The target is a DUF484 domain-containing protein from Cereibacter changlensis, possibly a single domain of it: MQDNEEIRDRLRSTLGEIPTALLPLIERHQDNLRLLVETLNRAGHPPDVVRESVRDLMAAHENDILAALDGMESK

The starting binder is a nanobody: QVQLVESGGGLVQAGGSLRLSCAASGSISRIIVSGWYRQAPGKQRELVAAIVSNGYIYYADSVKGRFTISRDNAKNTVYLQMNSLKPGDTAVYYCNLLALGKSRVQLYWGQGTQVTVSS

Predicted structure:
């Protein structure tokens, strides 16, 4: 049977992998949000197009995080 | 690499109609905004219409009620139906896509299609 030390090490690795896997997604999302707003403003889009585009990007980010969490679950 | 191919431009008499198409090819993970811009000689490029992936649609005041933007996601194609055309609509029309690529947001432009409206 697995001992408690091995179980703790696997949990610690899993928790580290989850935060580590999420950090690049979070940083990329923040960079993409800034770039999206800057790009649309420079291209002359009105505020309502920018706002709705931000809503769409945030929804995609949420799905990416949920997919990353699901991927970690099976392994 | 994403490539945009525009079609449907040409010469038309005032009051006529044209339908522009913009087909996207290549690896695209998510299109966020599709738009049609136009640039007449000596003028700055202006946004004519845009469609956000969530269904929000924008039209410039000068084309509202005459132009209709639409999208076919299965074909990665955006359309601009232009009705009741006026000589002032004469321009090179460009489509663009703002998309989430593999790691970053990217803006892609087509090469443009000429629309000429004669009096």
């Amino acid at each position: 049977m697995q001992d408690n030390e091995e179980i703790r090490d696997r949990l610690r690795s899993t928790l580290g992998e989850i935060p580590t896997a999420l950090l690049p997604l979070i940083e990329r999302h923040q960079d993409n949000l800034r770039l999206l707003v800057e790009t649309l403003n420079r291209a002359g889009h009105p505020p309502d197009v920018v706002r709705e585009s931000v809503r769409d990007l945030m929804a995609a980010h949420e799905n990416d995080i949920l997919a990353a969490l699901d991927g970690m679950e099976s392994k | 690499q994403v490539q945009l191919v525009e079609s449907g431009g040409g010469l038309v008499q005032a009051g006529g109609s044209l339908r522009l198409s913009c087909a996207a090819s290549g690896s695209i993970s998510r299109i966020i905004v599709s738009g049609w811009y136009r640039q007449a000689p000596g003028k700055q490029r202006e946004l004519v219409a845009a469609i956000v992936s969530n269904g929000y649609i924008y039209y410039a005041d000068s084309v509202k009620g005459r132009f209709t933007i639409s999208r076919d996601n299965a074909k990665n194609t955006v359309y601009l139906q232009m009705n009741s055309l006026k000589p002032g609509d004469t321009a090179v029309y460009y489509c663009n896509l703002l998309a989430l690529g593999k790691s970053r947001v990217q803006l892609y432009w087509g090469q443009g299609t000429q629309v000429t409206v004669s009096s």

The site is mostly helical. One stretch of the target, from R28 to A43, presents the nonpolar L35, L36 and L40. A loop carrying H45 and P46 leads into a second stretch, where acidic E52 and D56 lie among V49, L57 and A60. The binder's CDR3 faces mainly the first stretch, its CDR1 and CDR2 mainly the second, and its framework the loop. Residues are numbered sequentially along each chain, without antibody numbering.

All structures here are computer models, and every binding outcome is predicted from them, not measured. Each round makes replacements in the binder and compares the result with the parent, the best design up to that point.

Does A99G compromise binding? No, it is predicted to strengthen it, and this variant becomes the parent. Neither alanine nor glycine at this CDR3 position holds a steady contact with the target, but binder I32 gains packing against target L57. Glycine may let the loop settle differently, an indirect effect at most.

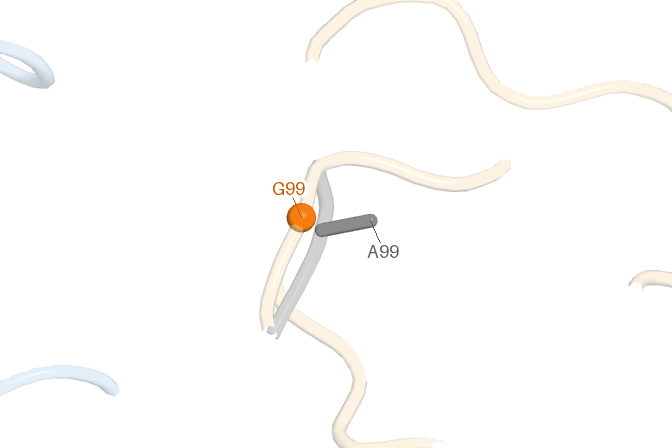
A99G is shown with the old side chain gray and the new residue orange; target residues, blue in close-ups, are too distant to appear here. Only one of the repeated predictions is pictured each time, with dashes for its possible hydrogen bonds; the discussion ignores those that don't recur across predictions.

What would you expect S103D with V105L to do to binding? The pair is predicted to weaken it. In CDR3, aspartate packs against target R28 but loses serine's backbone hydrogen bond to target N32. Leucine keeps valine's backbone bond to target N32 and its packing on N32, L35 and L36. Nearby, binder L98 loses target T39, and binder L100 loses target L57.

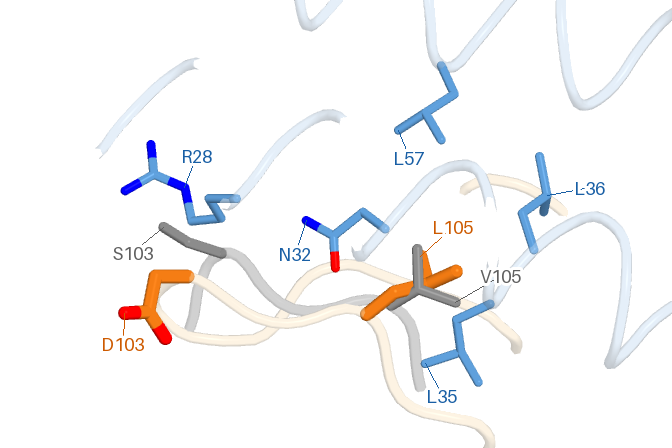
S103D and V105L are shown with target R28, N32, L35, L36 and L57.

Suppose you can afford only variants that improve binding: does V105L alone qualify? It doesn't; predicted binding goes down. Its own contacts persist, yet binder L98 and L100 lose the same packing as before. In this parent, the longer side chain seems to displace its neighbours, which could also account for the previous round.

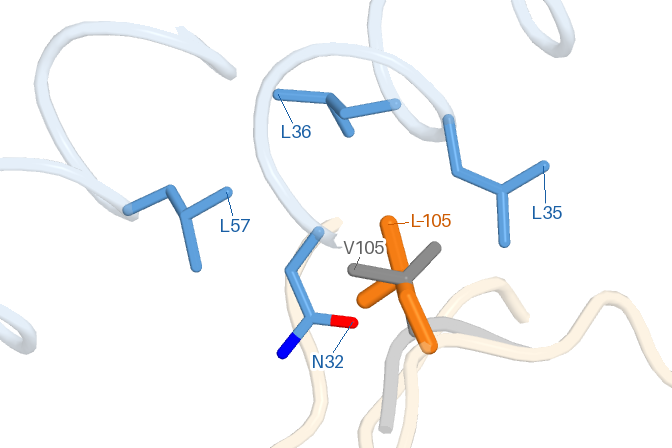
V105L is shown with target N32, L35, L36 and L57.

Does S103D with L107E hold the target more firmly than the parent does? No, about as firmly, by prediction. Aspartate adds packing on target R28 and this time keeps the backbone bond to N32. Glutamate, late in CDR3, rests on target T39 as leucine does. Binder I32 loses target L57 and framework Y37 loses target A43, so gains and losses may cancel.

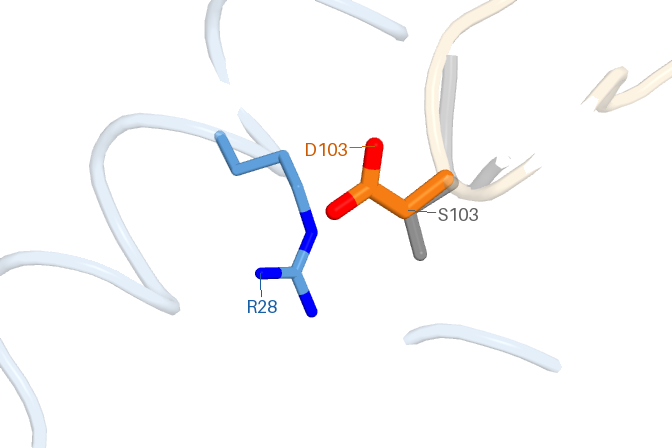
S103D is shown with target R28.

What verdict would you give N54G with V105L? Unfavourable; computed binding goes down. In CDR2, glycine trades asparagine's hydrogen bond to target E52 for a backbone bond to target D56. Binder V52 gains target S53, but binder R30 loses its salt bridge to target D56. Leucine keeps the contacts of position 105, while binder L100 again leaves target L57. Since V105L alone is unfavourable here, the drop cannot be pinned on N54G.

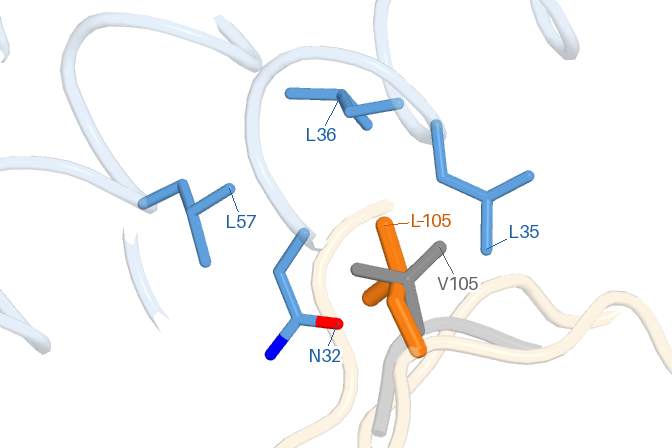
V105L is shown with target N32, L35, L36 and L57.

Tell me whether A50V with Y56H compromises binding. No, predicted binding is intact, though no better. Both sit in CDR2. Alanine only grazes target H45, whereas valine packs on H45 and V49. Histidine reproduces tyrosine's hydrogen bond to target D48 and its packing on D48, V49 and E52. Binder Y37 loses its bond to the backbone of target A43, perhaps offsetting the added packing.

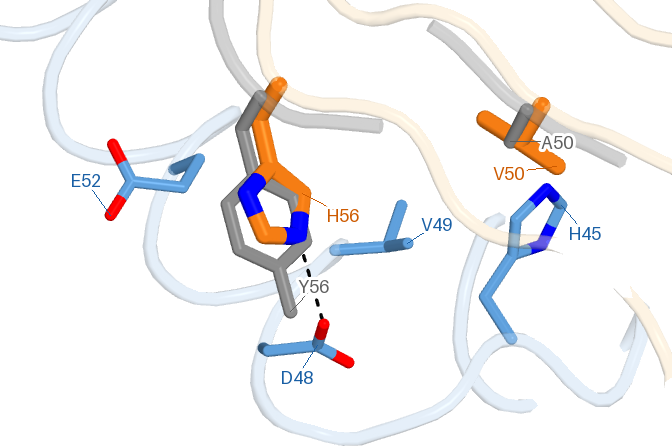
A50V and Y56H are shown with target H45, D48, V49 and E52.

What might S103D do by itself? Probably nothing; predicted binding stays about level. Aspartate retains the backbone bond to target N32 and packs on target R28. Opposite charges look like a natural match, but no salt bridge forms in the model.

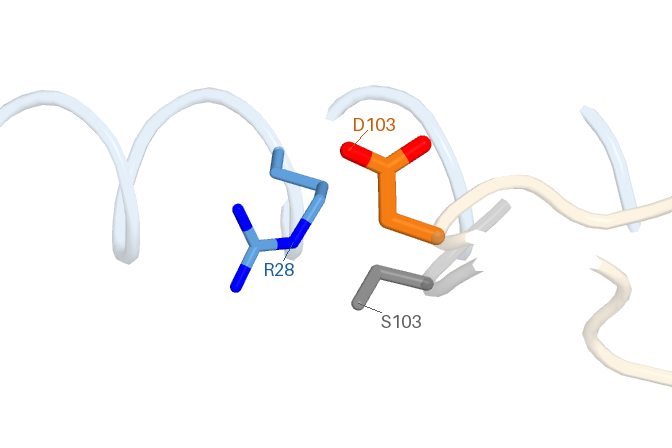
S103D is shown with target R28.

If only improvements are worth making, does Y56S with L107E qualify? It does; predicted binding goes up, and both replacements enter the parent. Serine gives up tyrosine's contacts with target D48 and V49, keeping only E52, and glutamate now scarcely reaches target T39. Elsewhere, binder Y37 loses its bond to target A43 and binder Y58 loses target V49. However, binder V52 takes up target V49, and binder S103 and R104 engage target R28 through a backbone bond and packing, respectively. Shedding bulk may let the binder seat differently, although neither replacement is tested alone.

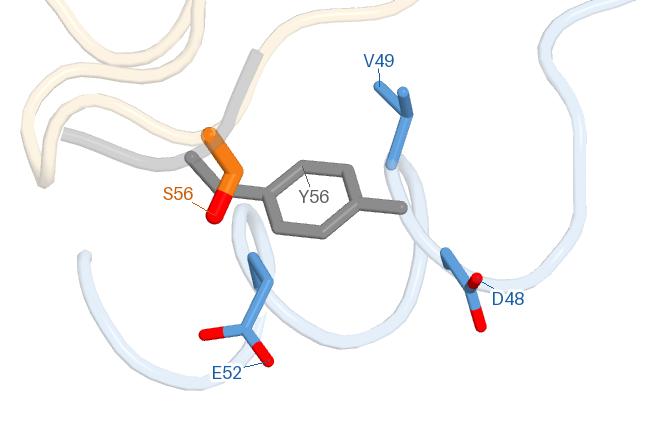
Y56S is shown with target D48, V49 and E52.

Is the target bound more firmly with Y58F? No, less firmly, the prediction says. Removing the hydroxyl from this CDR2 ring preserves packing on target P46 and adds V49, but binder S103 loses its backbone bond to target R28. The local contacts do not explain the decline.

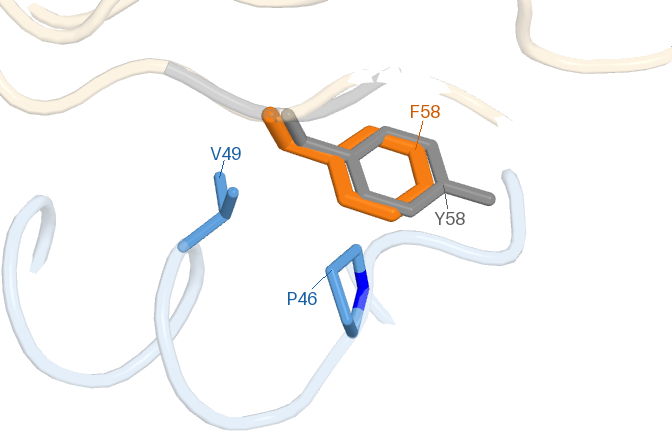
Y58F is shown with target P46 and V49.

How would you judge S103F with R104K? Very unfavourable; predicted binding falls sharply. Phenylalanine keeps the packing on target R28 and the backbone bond to N32, but loses the backbone bond to R28. Lysine packs on target L35, whereas arginine lies against R28. Binder V105 also loses target L36 and L57. Either replacement could be unsettling this part of CDR3.

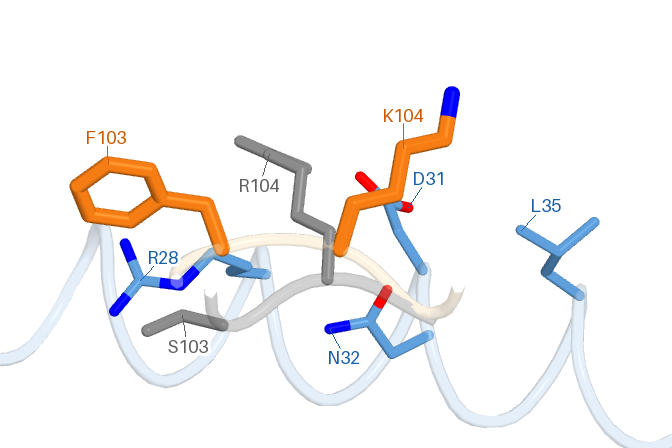
S103F and R104K are shown with target R28, D31, N32 and L35.

Does L100M compromise binding? Yes, severely, in the model. This CDR3 leucine packs on target L57, while methionine only brushes L57 and N32. Binder I32 also loses target L57, and binder S103 and R104 lose their backbone bond and packing, respectively, with target R28. Leucine's branched shape seems to supply a fit that a flexible chain of similar size cannot.

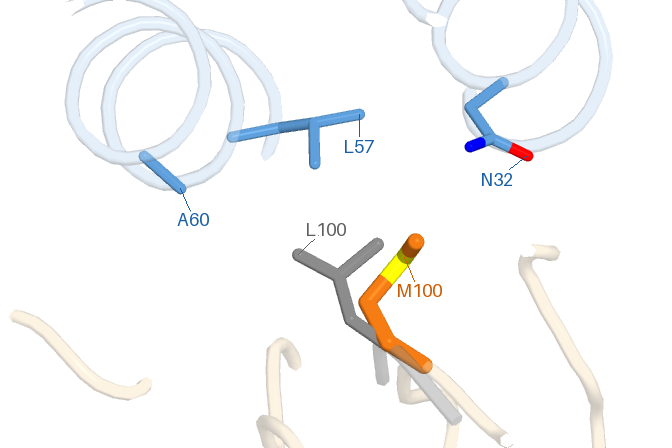
L100M is shown with target N32, L57 and A60.

What do you expect from S56Y with S103G? The prediction is weaker binding. Tyrosine regains its bond to target D48 and its packing on D48 and V49, and binder Y58 returns to V49. Glycine keeps the backbone bond to target N32 but loses serine's hold on R28. Binder V52 loses target V49, and binder I32 and V105 lose target L57. Restoring contacts in one place may cost them in another.

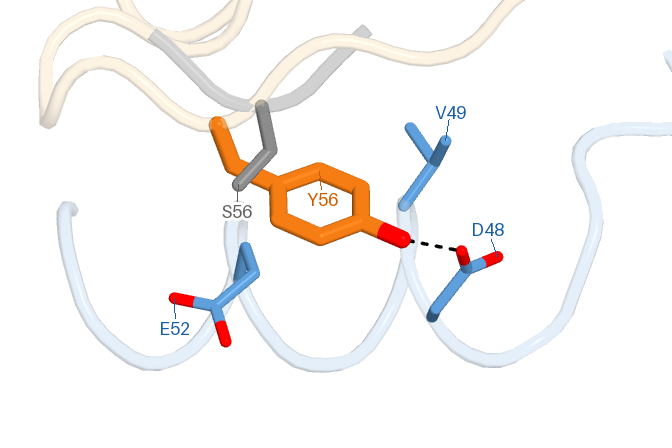
S56Y is shown with target D48, V49 and E52.

With a budget for stronger binders only, does N54K with V105N qualify? It doesn't; predicted binding drops steeply, and the model cannot place the binder reliably, so the new contacts are unknown. The parent's N54 hydrogen-bonds to target E52, and its V105 packs on target N32, L35, L36 and L57. A polar amide among those leucines is a plausible cost, but the lysine may contribute too.

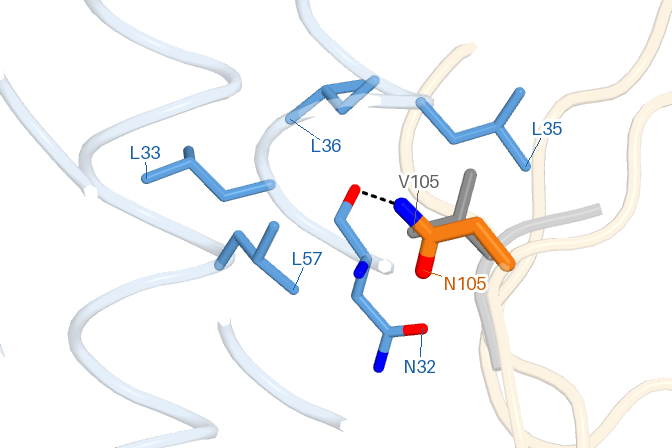
V105N is shown with target N32, L33, L35, L36 and L57.

Does S56R with L100V tighten the hold on the target? No, it is predicted to loosen it. Arginine keeps serine's packing on target E52 and forms a salt bridge with D48, but comes close to the target's positively charged R51. Valine hardly reaches target L57, where leucine packs. Binder S103 loses its bond to target R28, and binder V105 loses target L36. Repulsion and lost packing may each outweigh the new bridge.

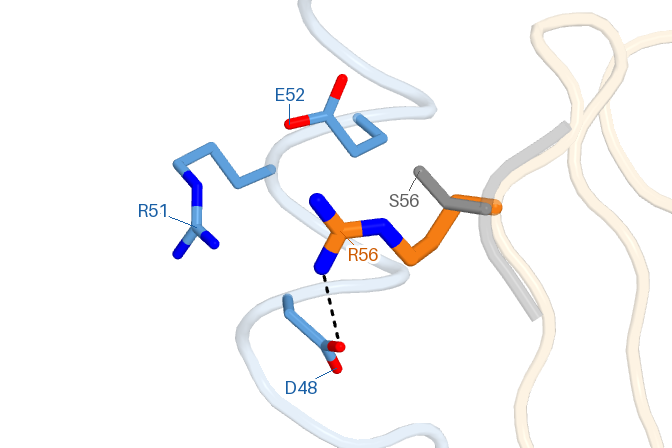
S56R is shown with target D48, R51 and E52.

What is your verdict on R30K? Strongly unfavourable; computed binding goes far down. In CDR1, lysine keeps arginine's salt bridge to target D56 and packing on A60, and also packs on D56. Yet binder I32 loses target L57, binder S103 its bond to target R28, and binder V105 target L36. Charge alone seems insufficient, and arginine's broad guanidinium group may help position the whole binder.

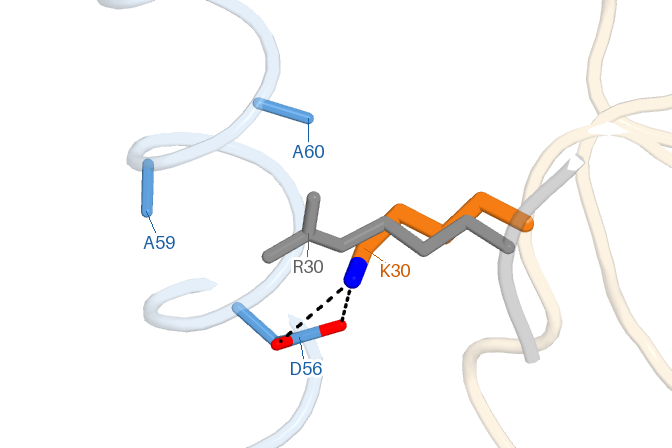
R30K is shown with target D56, A59 and A60.

Tell me whether S103G with V105L compromises binding. It doesn't; the pair is predicted to strengthen it, and both join the parent. Glycine loses serine's packing on target R28 but keeps the backbone bonds to R28 and N32. Leucine retains valine's contacts with target N32, L35 and L36, though not L57. Binder I32 gains target D56, binder L98 loses target L36, and binder L100 this time stays on target L57. Glycine may help the loop accommodate leucine, but the parent has also changed since V105L was tried alone, so the cause remains open.

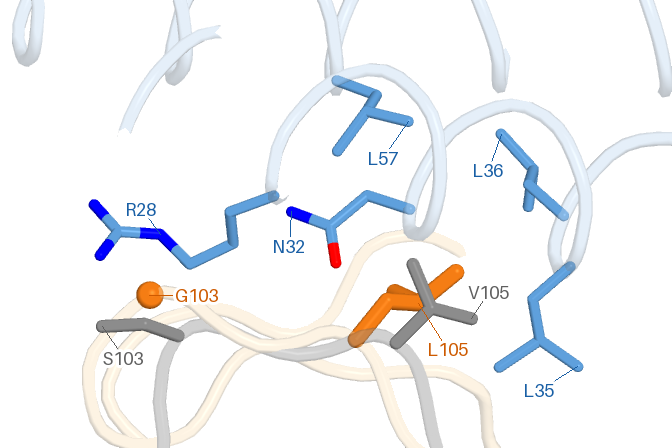
S103G and V105L are shown with target R28, N32, L35, L36 and L57.

What would I31F with Y58G do to binding? Probably little; the prediction is about unchanged. In CDR1, isoleucine and phenylalanine alike only skim target D56. Glycine gives up tyrosine's packing on target P46, leaving faint contact with P46 and V49. The ring at binder position 58 appears dispensable in this combination.

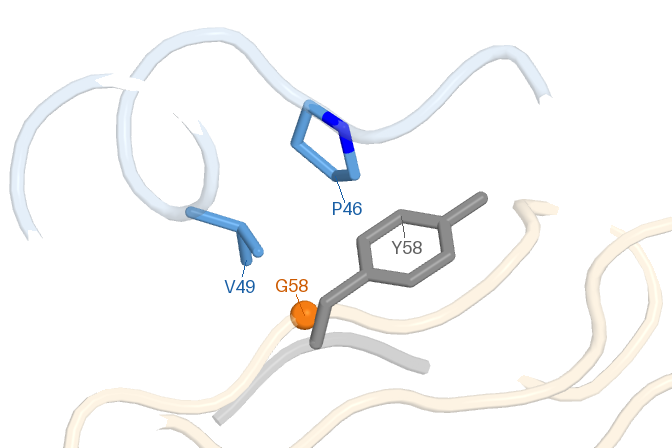
Y58G is shown with target P46 and V49.

If a variant must improve binding to earn its place, does N54G with Y58G qualify? It doesn't; predicted binding is flat. Position 58 again loses its packing on target P46. G54 exchanges asparagine's contacts with target E52 for a backbone bond to target D56, while binder S56 picks up hydrogen bonds to target E52. As in the earlier N54G round, binder R30 loses its salt bridge. The new bonds may compensate.

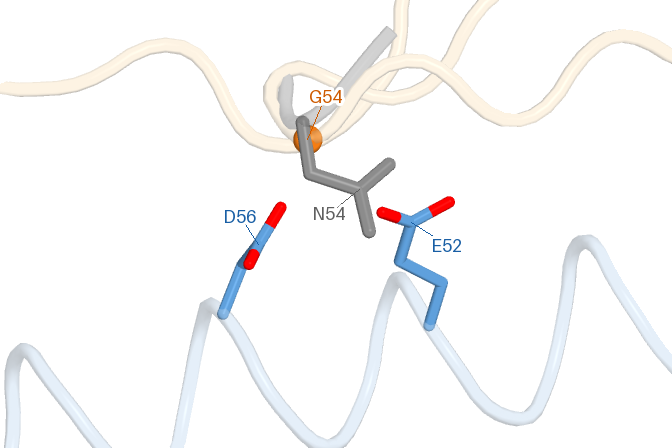
N54G is shown with target E52 and D56.

The best design carries Y56S, A99G, S103G, V105L and L107E, and is predicted to bind far better than the start, with a confidently modelled interface: QVQLVESGGGLVQAGGSLRLSCAASGSISRIIVSGWYRQAPGKQRELVAAIVSNGSIYYADSVKGRFTISRDNAKNTVYLQMNSLKPGDTAVYYCNLLGLGKGRLQEYWGQGTQVTVSS

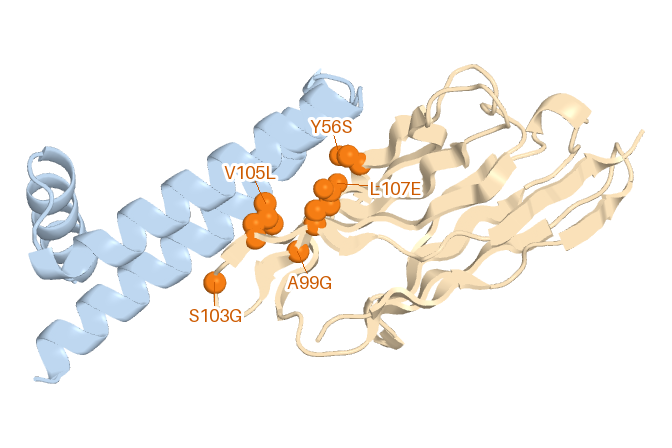
The final complex is shown with the target pale blue, the binder pale orange and the side chains that differ from the start as orange spheres.

The predictions favour a binder that covers the target's leucines with branched nonpolar side chains: I32 on L36 and L57, L98 on T39 and L40, L100 on L57, and leucine or valine at 105, depending on context, on L35 and L36. They favour glycine at 99 and a small residue at 103, whose backbone bonds to target R28 and N32, with binder R104 lying against R28.

In the final model, target D56 pairs with binder R30 and S53, while target E52 meets binder V52, N54 and a small S56. Binder Y37 and L47 hold target H45. Positions 31 and 107 contribute little direct contact.

The predictions argue against the seemingly conservative R30K, L100M and Y58F. With less certainty, since these come in pairs, they also discourage valine at 100, a bulky ring at 103, lysine at 54 or 104, a polar side chain at 105, and arginine at 56 near target R51. On this target, an added local contact often comes with a loss elsewhere, so judge each replacement across the whole interface.